User: Which surface of this archaeal DUF655 domain-containing protein does my nanobody cover?
Target: MHRSFERVYENVAYVLDYLPTGYPHDTRPLSLREPILQLVGRDYFMLLEAVPRKTFKDFKLHERVVVGRARVKVDRITRRLTYDELTSTAKTELPYAIVEIIKETEDRFVKFLNTCSLVSMRTHALELLPGIGKKTAMKILEERRRAPFKSLEDFKKRTGISNVMDILVERIVEEIKGKTRHYFFVYRPLAQR
Starting nanobody: QVQLVESGGGLVQAGGSLRLSCAASGITSTNTSLAWYRQDPGKQRALVARIFYGGLALYDDSVKGRFTISRDNAKNTVHLQMNSLKPEDTAVYYCNAGTLNGSPNYWGQGTQVTVSS

The predicted pose of the binder on its target:
Amino acid sequence: MHRSFERVYENVAYVLDYLPTGYPHDTRPLSLREPILQLVGRDYFMLLEAVPRKTFKDFKLHERVVVGRARVKVDRITRRLTYDELTSTAKTELPYAIVEIIKETEDRFVKFLNTCSLVSMRTHALELLPGIGKKTAMKILEERRRAPFKSLEDFKKRTGISNVMDILVERIVEEIKGKTRHYFFVYRPLAQR
Amino acid sequence: QVQLVESGGGLVQAGGSLRLSCAASGITSTNTSLAWYRQDPGKQRALVARIFYGGLALYDDSVKGRFTISRDNAKNTVHLQMNSLKPEDTAVYYCNAGTLNGSPNYWGQGTQVTVSS
């Protein structure tokens, strides 16, 4: 059987953690262990394990790296990770890396706010955003009907929702953890074990 | 203008419990991320738990299952219920409020938690 989700690839990712001698639980001799990167993908928010190329030994947290065919610092992606497989450092850094992704790809999130619709007969997609109830969703839709939002800053000014970045990050982390019924941003998460 | 006031620290025997509280004042309609950090002597502050406005809670692996973070958005308060305390939980605990987008973070003065064996 052919698994379709394996044909979706990240081209860019952000560093969540760098383990120069691999995972602490690896019992193999140091000569056999490879360095490990834990990454979050820009386009699909996939959590990825990667091996860096031997010539690159300095990685900063939240560093943007190419992981597609044009990659330089990354040798290969080894597997997709679940949230629980992230190191403690990576879990701490994940919300901040997501902020960087949203900043790089702002138009995508503005488009979501301008075009999202009902997810069921009684529930609008906006109501699935953390802290956004029916009343607030109606206010957002009223502003959207007057004119499309031009930016996240325009959204903040017109709706009074000054924490839209934090709301988007919270939703994306919920989706990464597989805690949501609908996926707006994350490409189908790996099943938790 | 923004003030964070921690309470609930103290001395407790191993296996015991404490409940830390933090009252945040001067934070306006920003639905800020609230967190507890700890600081060991000579080290940087480390995240213990974070709670988002919508209620998503994230924990450091060392406290997961033992600590519970909660918030009351109407009162702008955050709590840390600390159960099954161990001597290694001994630290100064700080309340933190801010946004993830590079905005200023605000810190309380800290509250000492000491767990005796």

Advisor: Mainly two helical stretches, around Y96 and E170, plus nearby loops. Numbering is sequential along each chain, not an antibody scheme. All structures and outcomes here are computed, not measured.

User: I'll name binder mutations and their target partners, calling the best design so far the template. F52 touches P95 and E170, L58 touches V173, and L100 lies against P95, Y96, D166 and V169. Do F52N, L58Y and L100G push affinity up or down?

Advisor: Far down, in the prediction, with no reliable pose. Losing two large hydrophobic side chains plausibly hollows out the interface.

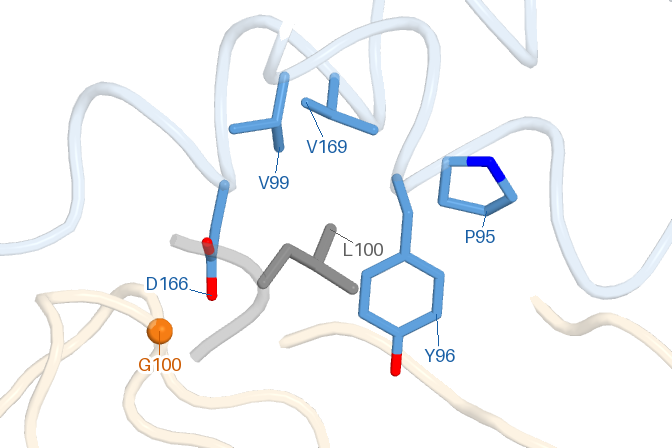
L100G on the earlier pose near P95, Y96 and V169, with old side chains gray, new ones orange and target residues blue. These views use one predicted model apiece and draw its polar contacts as dashes; the text follows the consensus of the predictions, so the two can differ.

User: G54's backbone hydrogen-bonds to E170, and N101 contacts V99, K103 and M165. Does combining G54R, L100N and N101T cost us binding?

Advisor: Yes, a large predicted loss. R54 forms a salt bridge with E174 but approaches the like-charged R171. N100 loses P95 and V169, and T101 only grazes its partners. Lost hydrophobic contact may outweigh the new bridge.

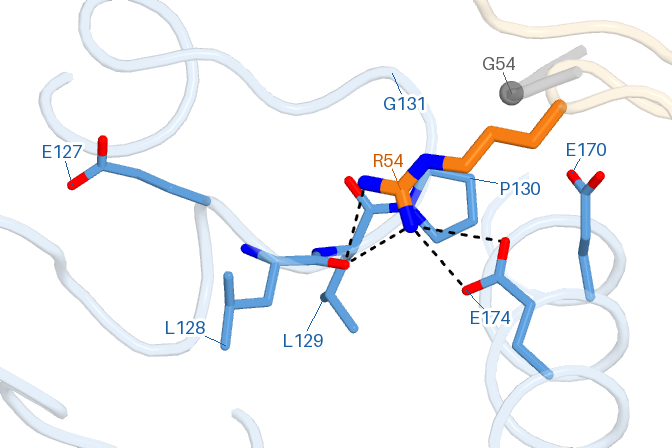
G54R near P130, E170 and E174.

User: G98 skims D166. Describe how a candidate with L58I, G98T and N101D binds compared with the template.

Advisor: Much more weakly, by prediction. Without a trustworthy pose, the cause is unclear.

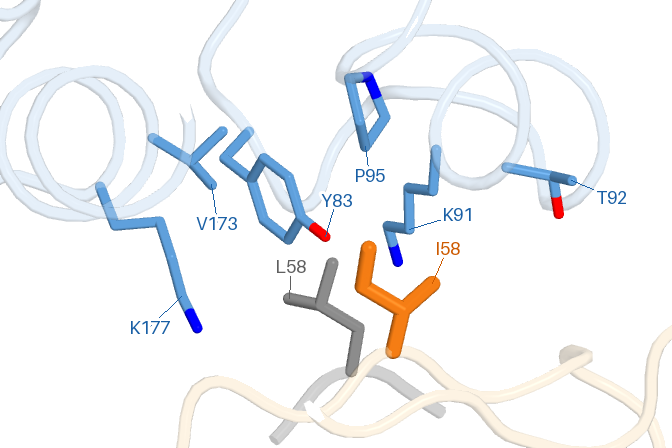
L58I near P95, V173 and K177.

User: S33 grazes D166, Y53 touches G131, and L56 rests against E170, V173, E174 and K177. True or false: S33N, Y53F and L56M together bind less tightly.

Advisor: True, much less tightly in the model. N33 gains a hydrogen bond to D166, but F53 makes only glancing contacts, M56 loses K177, and binder K64 loses its salt bridge to D84. Those losses may dominate.

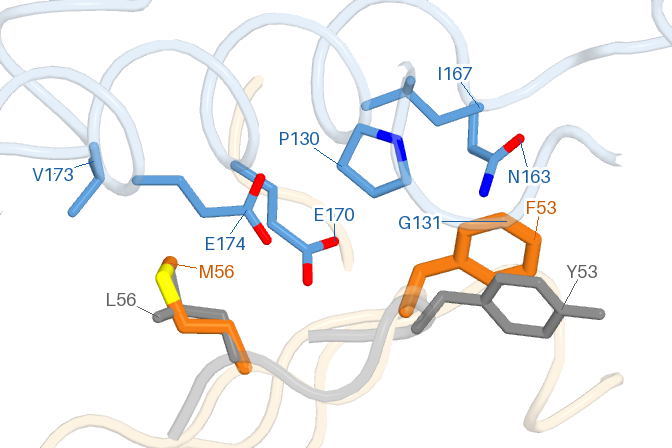
L56M and Y53F near G131, E170 and E174.

User: T30 brushes S162, and R50 hydrogen-bonds to Y96. I'm deciding whether to order T30S with R50D and L58Q. Better or worse?

Advisor: Predicted binding is far worse, and no pose is convincing. A short, acidic D50 probably cannot replace arginine's reach to Y96.

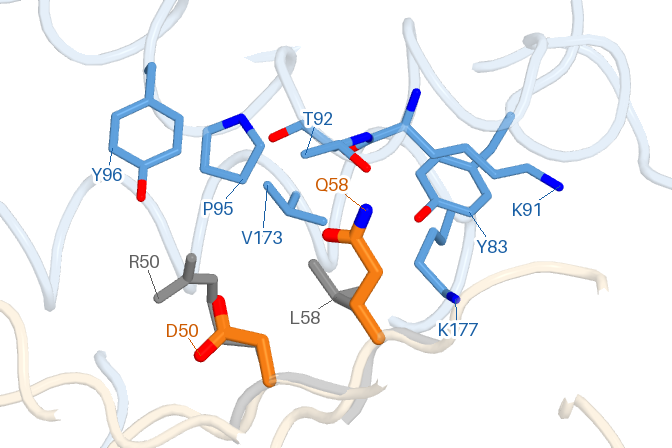
L58Q and R50D on the earlier pose near Y96 and V173.

User: T99 lightly contacts D166. Would a candidate with F52K, T99Y and N101W outcompete the template?

Advisor: No, it is predicted to lose badly and finds no dependable pose. Lysine may suit P95 poorly, and two new rings may crowd CDR3.

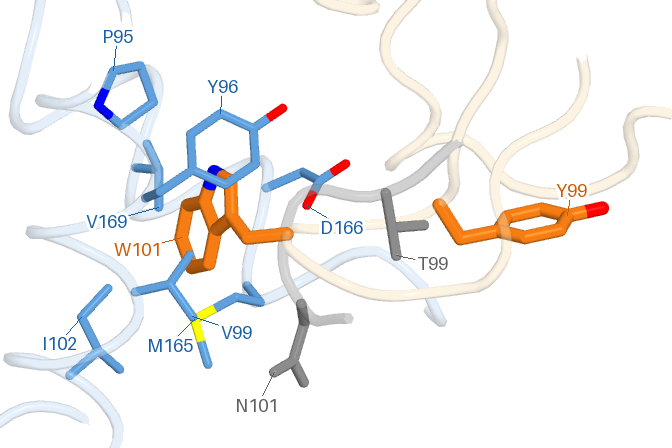
N101W and T99Y on the earlier pose near V99, M165 and D166.

User: T32 also skims D166. Do T32N, G54Q and T99N move affinity up or down?

Advisor: Sharply down, computationally, with the placement unresolved. Glycine at 54 may permit the backbone shape that engages E170.

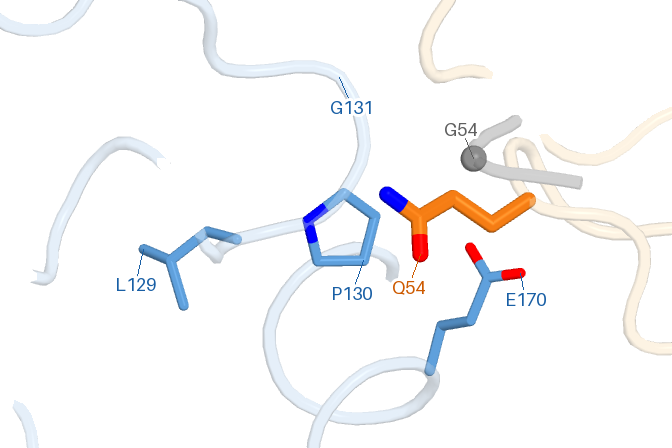
G54Q near P130, G131 and E170.

User: Y53 still touches G131, L56 the E170 helix, and N101 the patch around M165. Do Y53S, L56S and N101D cost us anything?

Advisor: No, they gain predicted binding and form the new template. S53 hydrogen-bonds to N163, and S56 to E170 and E174. D101 makes a salt bridge with K156, though it sits near the like-charged D166. Small hydroxyls seem suited to this polar edge, but the credit can't be divided.

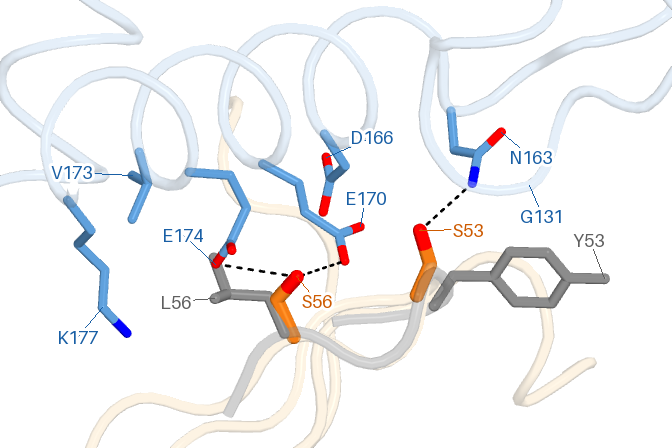
L56S and Y53S near N163, E170 and E174.

User: L58 now leans on K177, while N105 has no lasting contact. How does L58I with N105D compare?

Advisor: It is modelled to bind more tightly and becomes the template. D105 hydrogen-bonds to Y96, which may explain the gain, since I58 makes only faint contacts. Both L58I and N101D are now accepted, casting suspicion on G98T in their earlier combination.

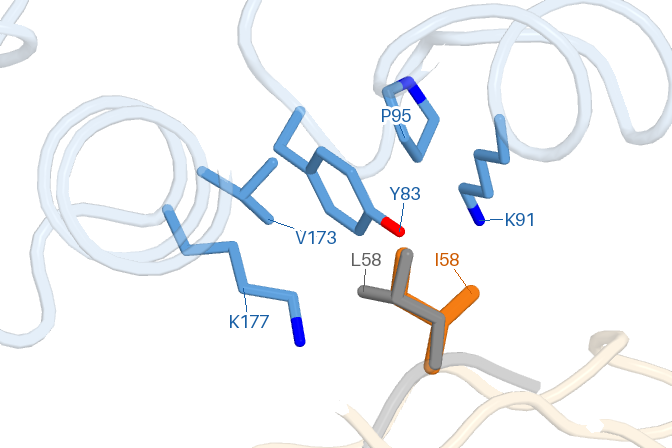
L58I near P95, V173 and K177.

User: T30's backbone now bonds to N163, S56 holds E170, and G98 skims Y96 and D166. True or false: T30S, S56R and G98L together bind less tightly.

Advisor: True, with a steep predicted drop and no credible pose. Arginine might seem to suit nearby glutamates, but it removes serine's hydroxyl, and leucine may not fit at 98.

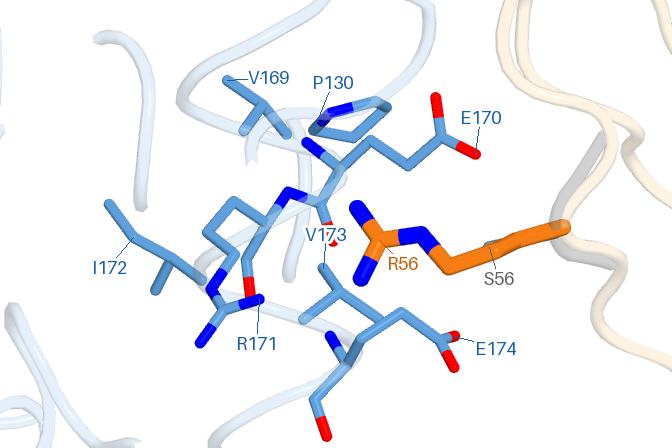
S56R on the earlier pose near E170, R171 and E174.

User: G55's backbone bonds to E170, and L100 contacts Y96, V99, D166 and V169. Would an order with G55T, S56L and L100Y bind better or worse?

Advisor: Much worse, according to the prediction, with no settled placement. Threonine may distort the CDR2 turn, L56 gives up a hydrogen bond, and tyrosine may bury its hydroxyl unfavorably.

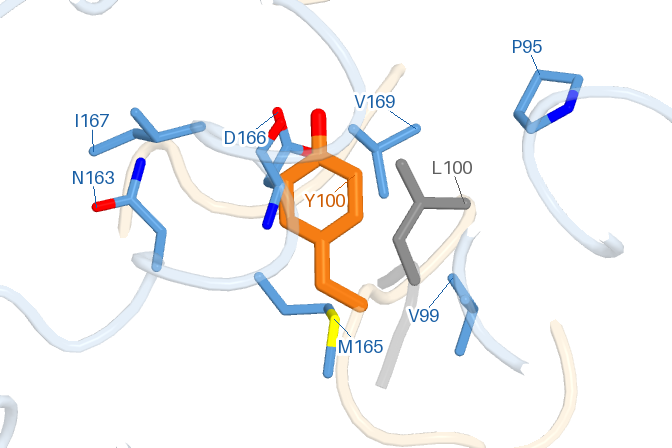
L100Y on the earlier pose near P95, D166 and V169.

User: N31 contacts S162 and N163, while F52 touches P95, E170 and V173. Would N31R, F52Y and G98W outcompete the template?

Advisor: No, they are expected to lose heavily. No reliable pose emerges; all three add bulk, so crowding is plausible.

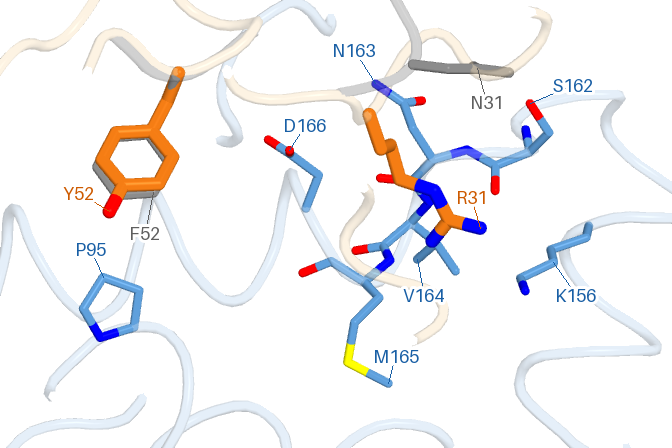
F52Y and N31R on the earlier pose near P95, S162 and N163.

User: S33's backbone bonds to D166, S53 bonds to N163 and D166, and G102 grazes V99 and K103. Do S33P, S53G and G102A send affinity up or down?

Advisor: Well down, in the model. P33 still touches D166, but proline has no backbone NH to donate. G53 loses serine's bonds, and A102 makes no steady contact. The missing hydrogen bonds probably matter.

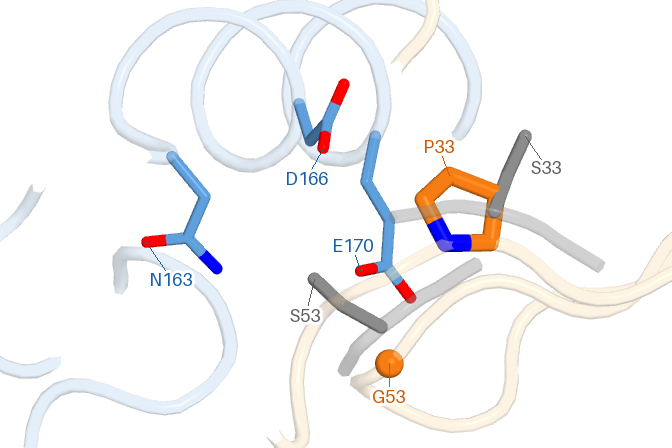
S53G and S33P near N163, D166 and E170.

User: R50 contacts Y96, while F52 and G54 both meet E170. Do R50H, F52L and G54A cost us binding?

Advisor: Yes, predicted binding falls greatly. The nanobody adopts a different pose, with H50 at Y44 and Y187, and L52 and A54 at F184. That suggests the original fit is disrupted.

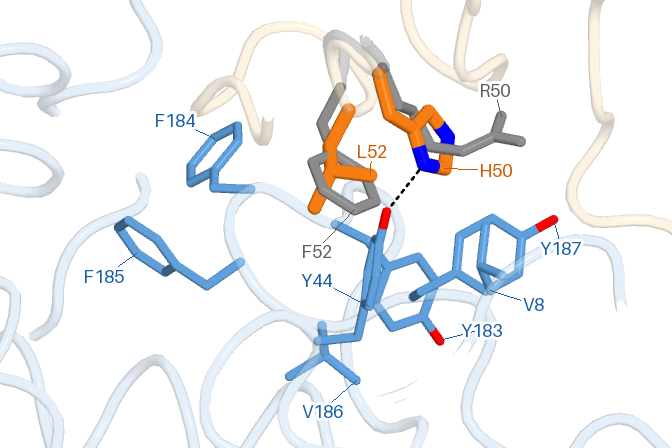
F52L and R50H near Y44, F184 and Y187, with the old binder laid onto the new pose.

User: F52 still lies between P95 and V173, and G98 and G102 only brush the target. How does F52Y with G98T and G102L bind?

Advisor: Far more weakly, by prediction, with no firm pose. Every candidate replacing F52 or G98 has fared badly, suggesting tight constraints, though neither was changed alone.

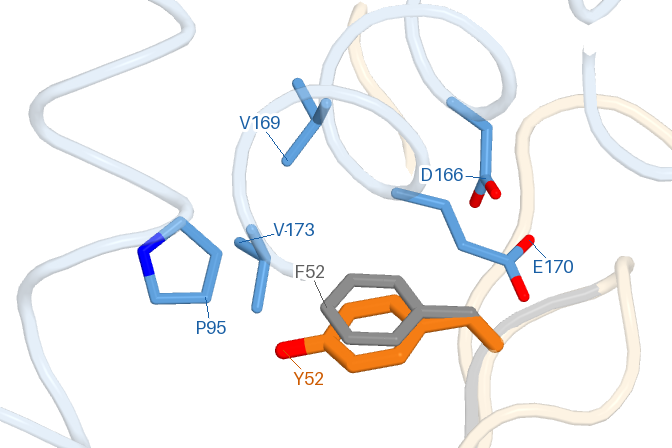
F52Y on the earlier pose near P95, E170 and V173.

User: N31 hydrogen-bonds to S162, and N96 grazes target Y96. True or false: N31I with N96F binds less tightly.

Advisor: True, the computed loss is large and the pose uncertain. Isoleucine cannot make that side-chain bond, and phenylalanine may disturb the base of CDR3.

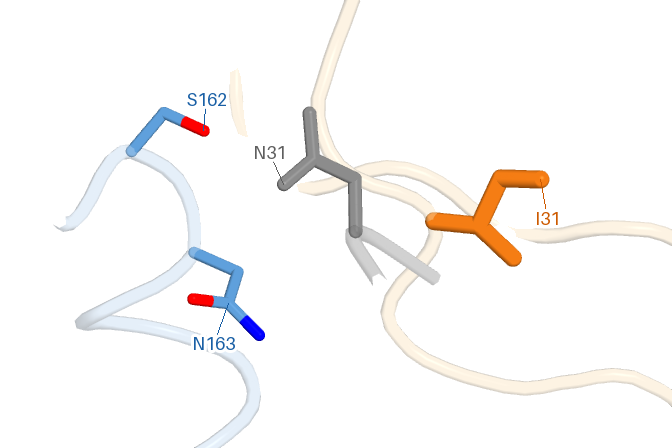
N31I on the earlier pose near S162 and N163.

User: A57's backbone bonds to K177, L100 lies against Y96 and V169, and P104 has no steady partner. Should I expect better or worse from ordering A57T, L100F and P104K?

Advisor: Better; predicted binding improves, making this the template. T57 keeps the backbone bond and K104 finds no lasting partner. F100 contacts P95, Y96, D166 and V169, restoring a backbone bond to D166, although D105 loses Y96. The ring plausibly fills this hydrophobic patch better, but it isn't tested alone.

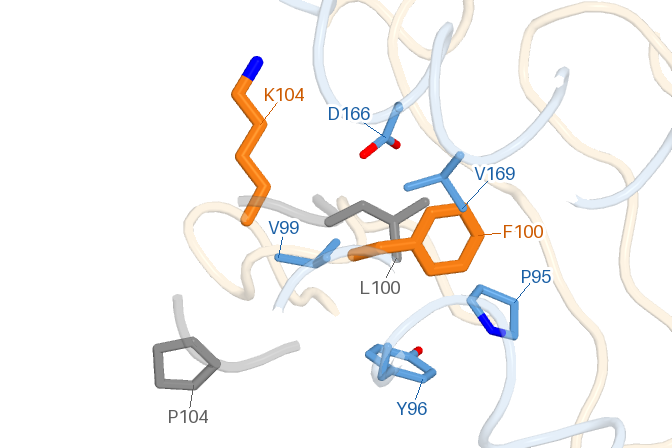
L100F and P104K, with target P95, Y96, D166 and V169.

User: Which design is best overall?

Advisor: That one, which carries Y53S, L56S, A57T, L58I, L100F, N101D, P104K and N105D. It has a confident modelled interface and is predicted to bind far better than the start.
Final sequence: QVQLVESGGGLVQAGGSLRLSCAASGITSTNTSLAWYRQDPGKQRALVARIFSGGSTIYDDSVKGRFTISRDNAKNTVHLQMNSLKPEDTAVYYCNAGTFDGSKDYWGQGTQVTVSS

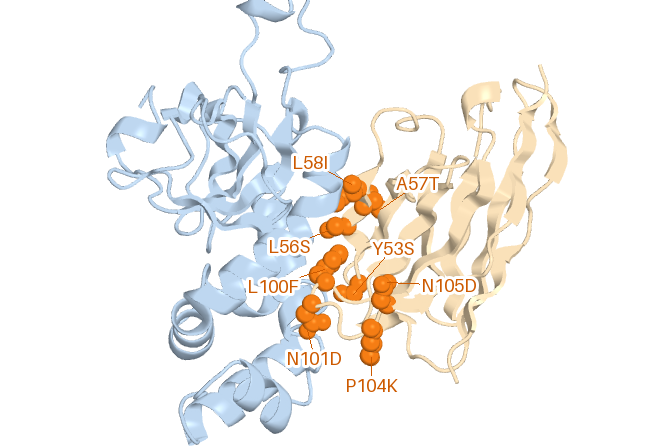
The final complex, with the target pale blue, the binder pale orange and changed side chains as orange spheres.

User: What does this target want from a binder?

Advisor: The predictions favor phenylalanines at binder positions 52 and 100, covering target P95, Y96, V169 and V173. They favor small CDR2 residues along the acidic helix: G54, G55 and S56 hydrogen-bond to E170, S56 also reaches E174, and T57's backbone holds K177. Binder N31 meets N163, while framework L47, D60, D61 and K64 pair with target T92, S88, K91 and D84 respectively.

They disfavor replacing F52, enlarging G54, G55 or G98, and putting glycine, asparagine or tyrosine at 100. Every candidate combines mutations, so these preferences remain inferences.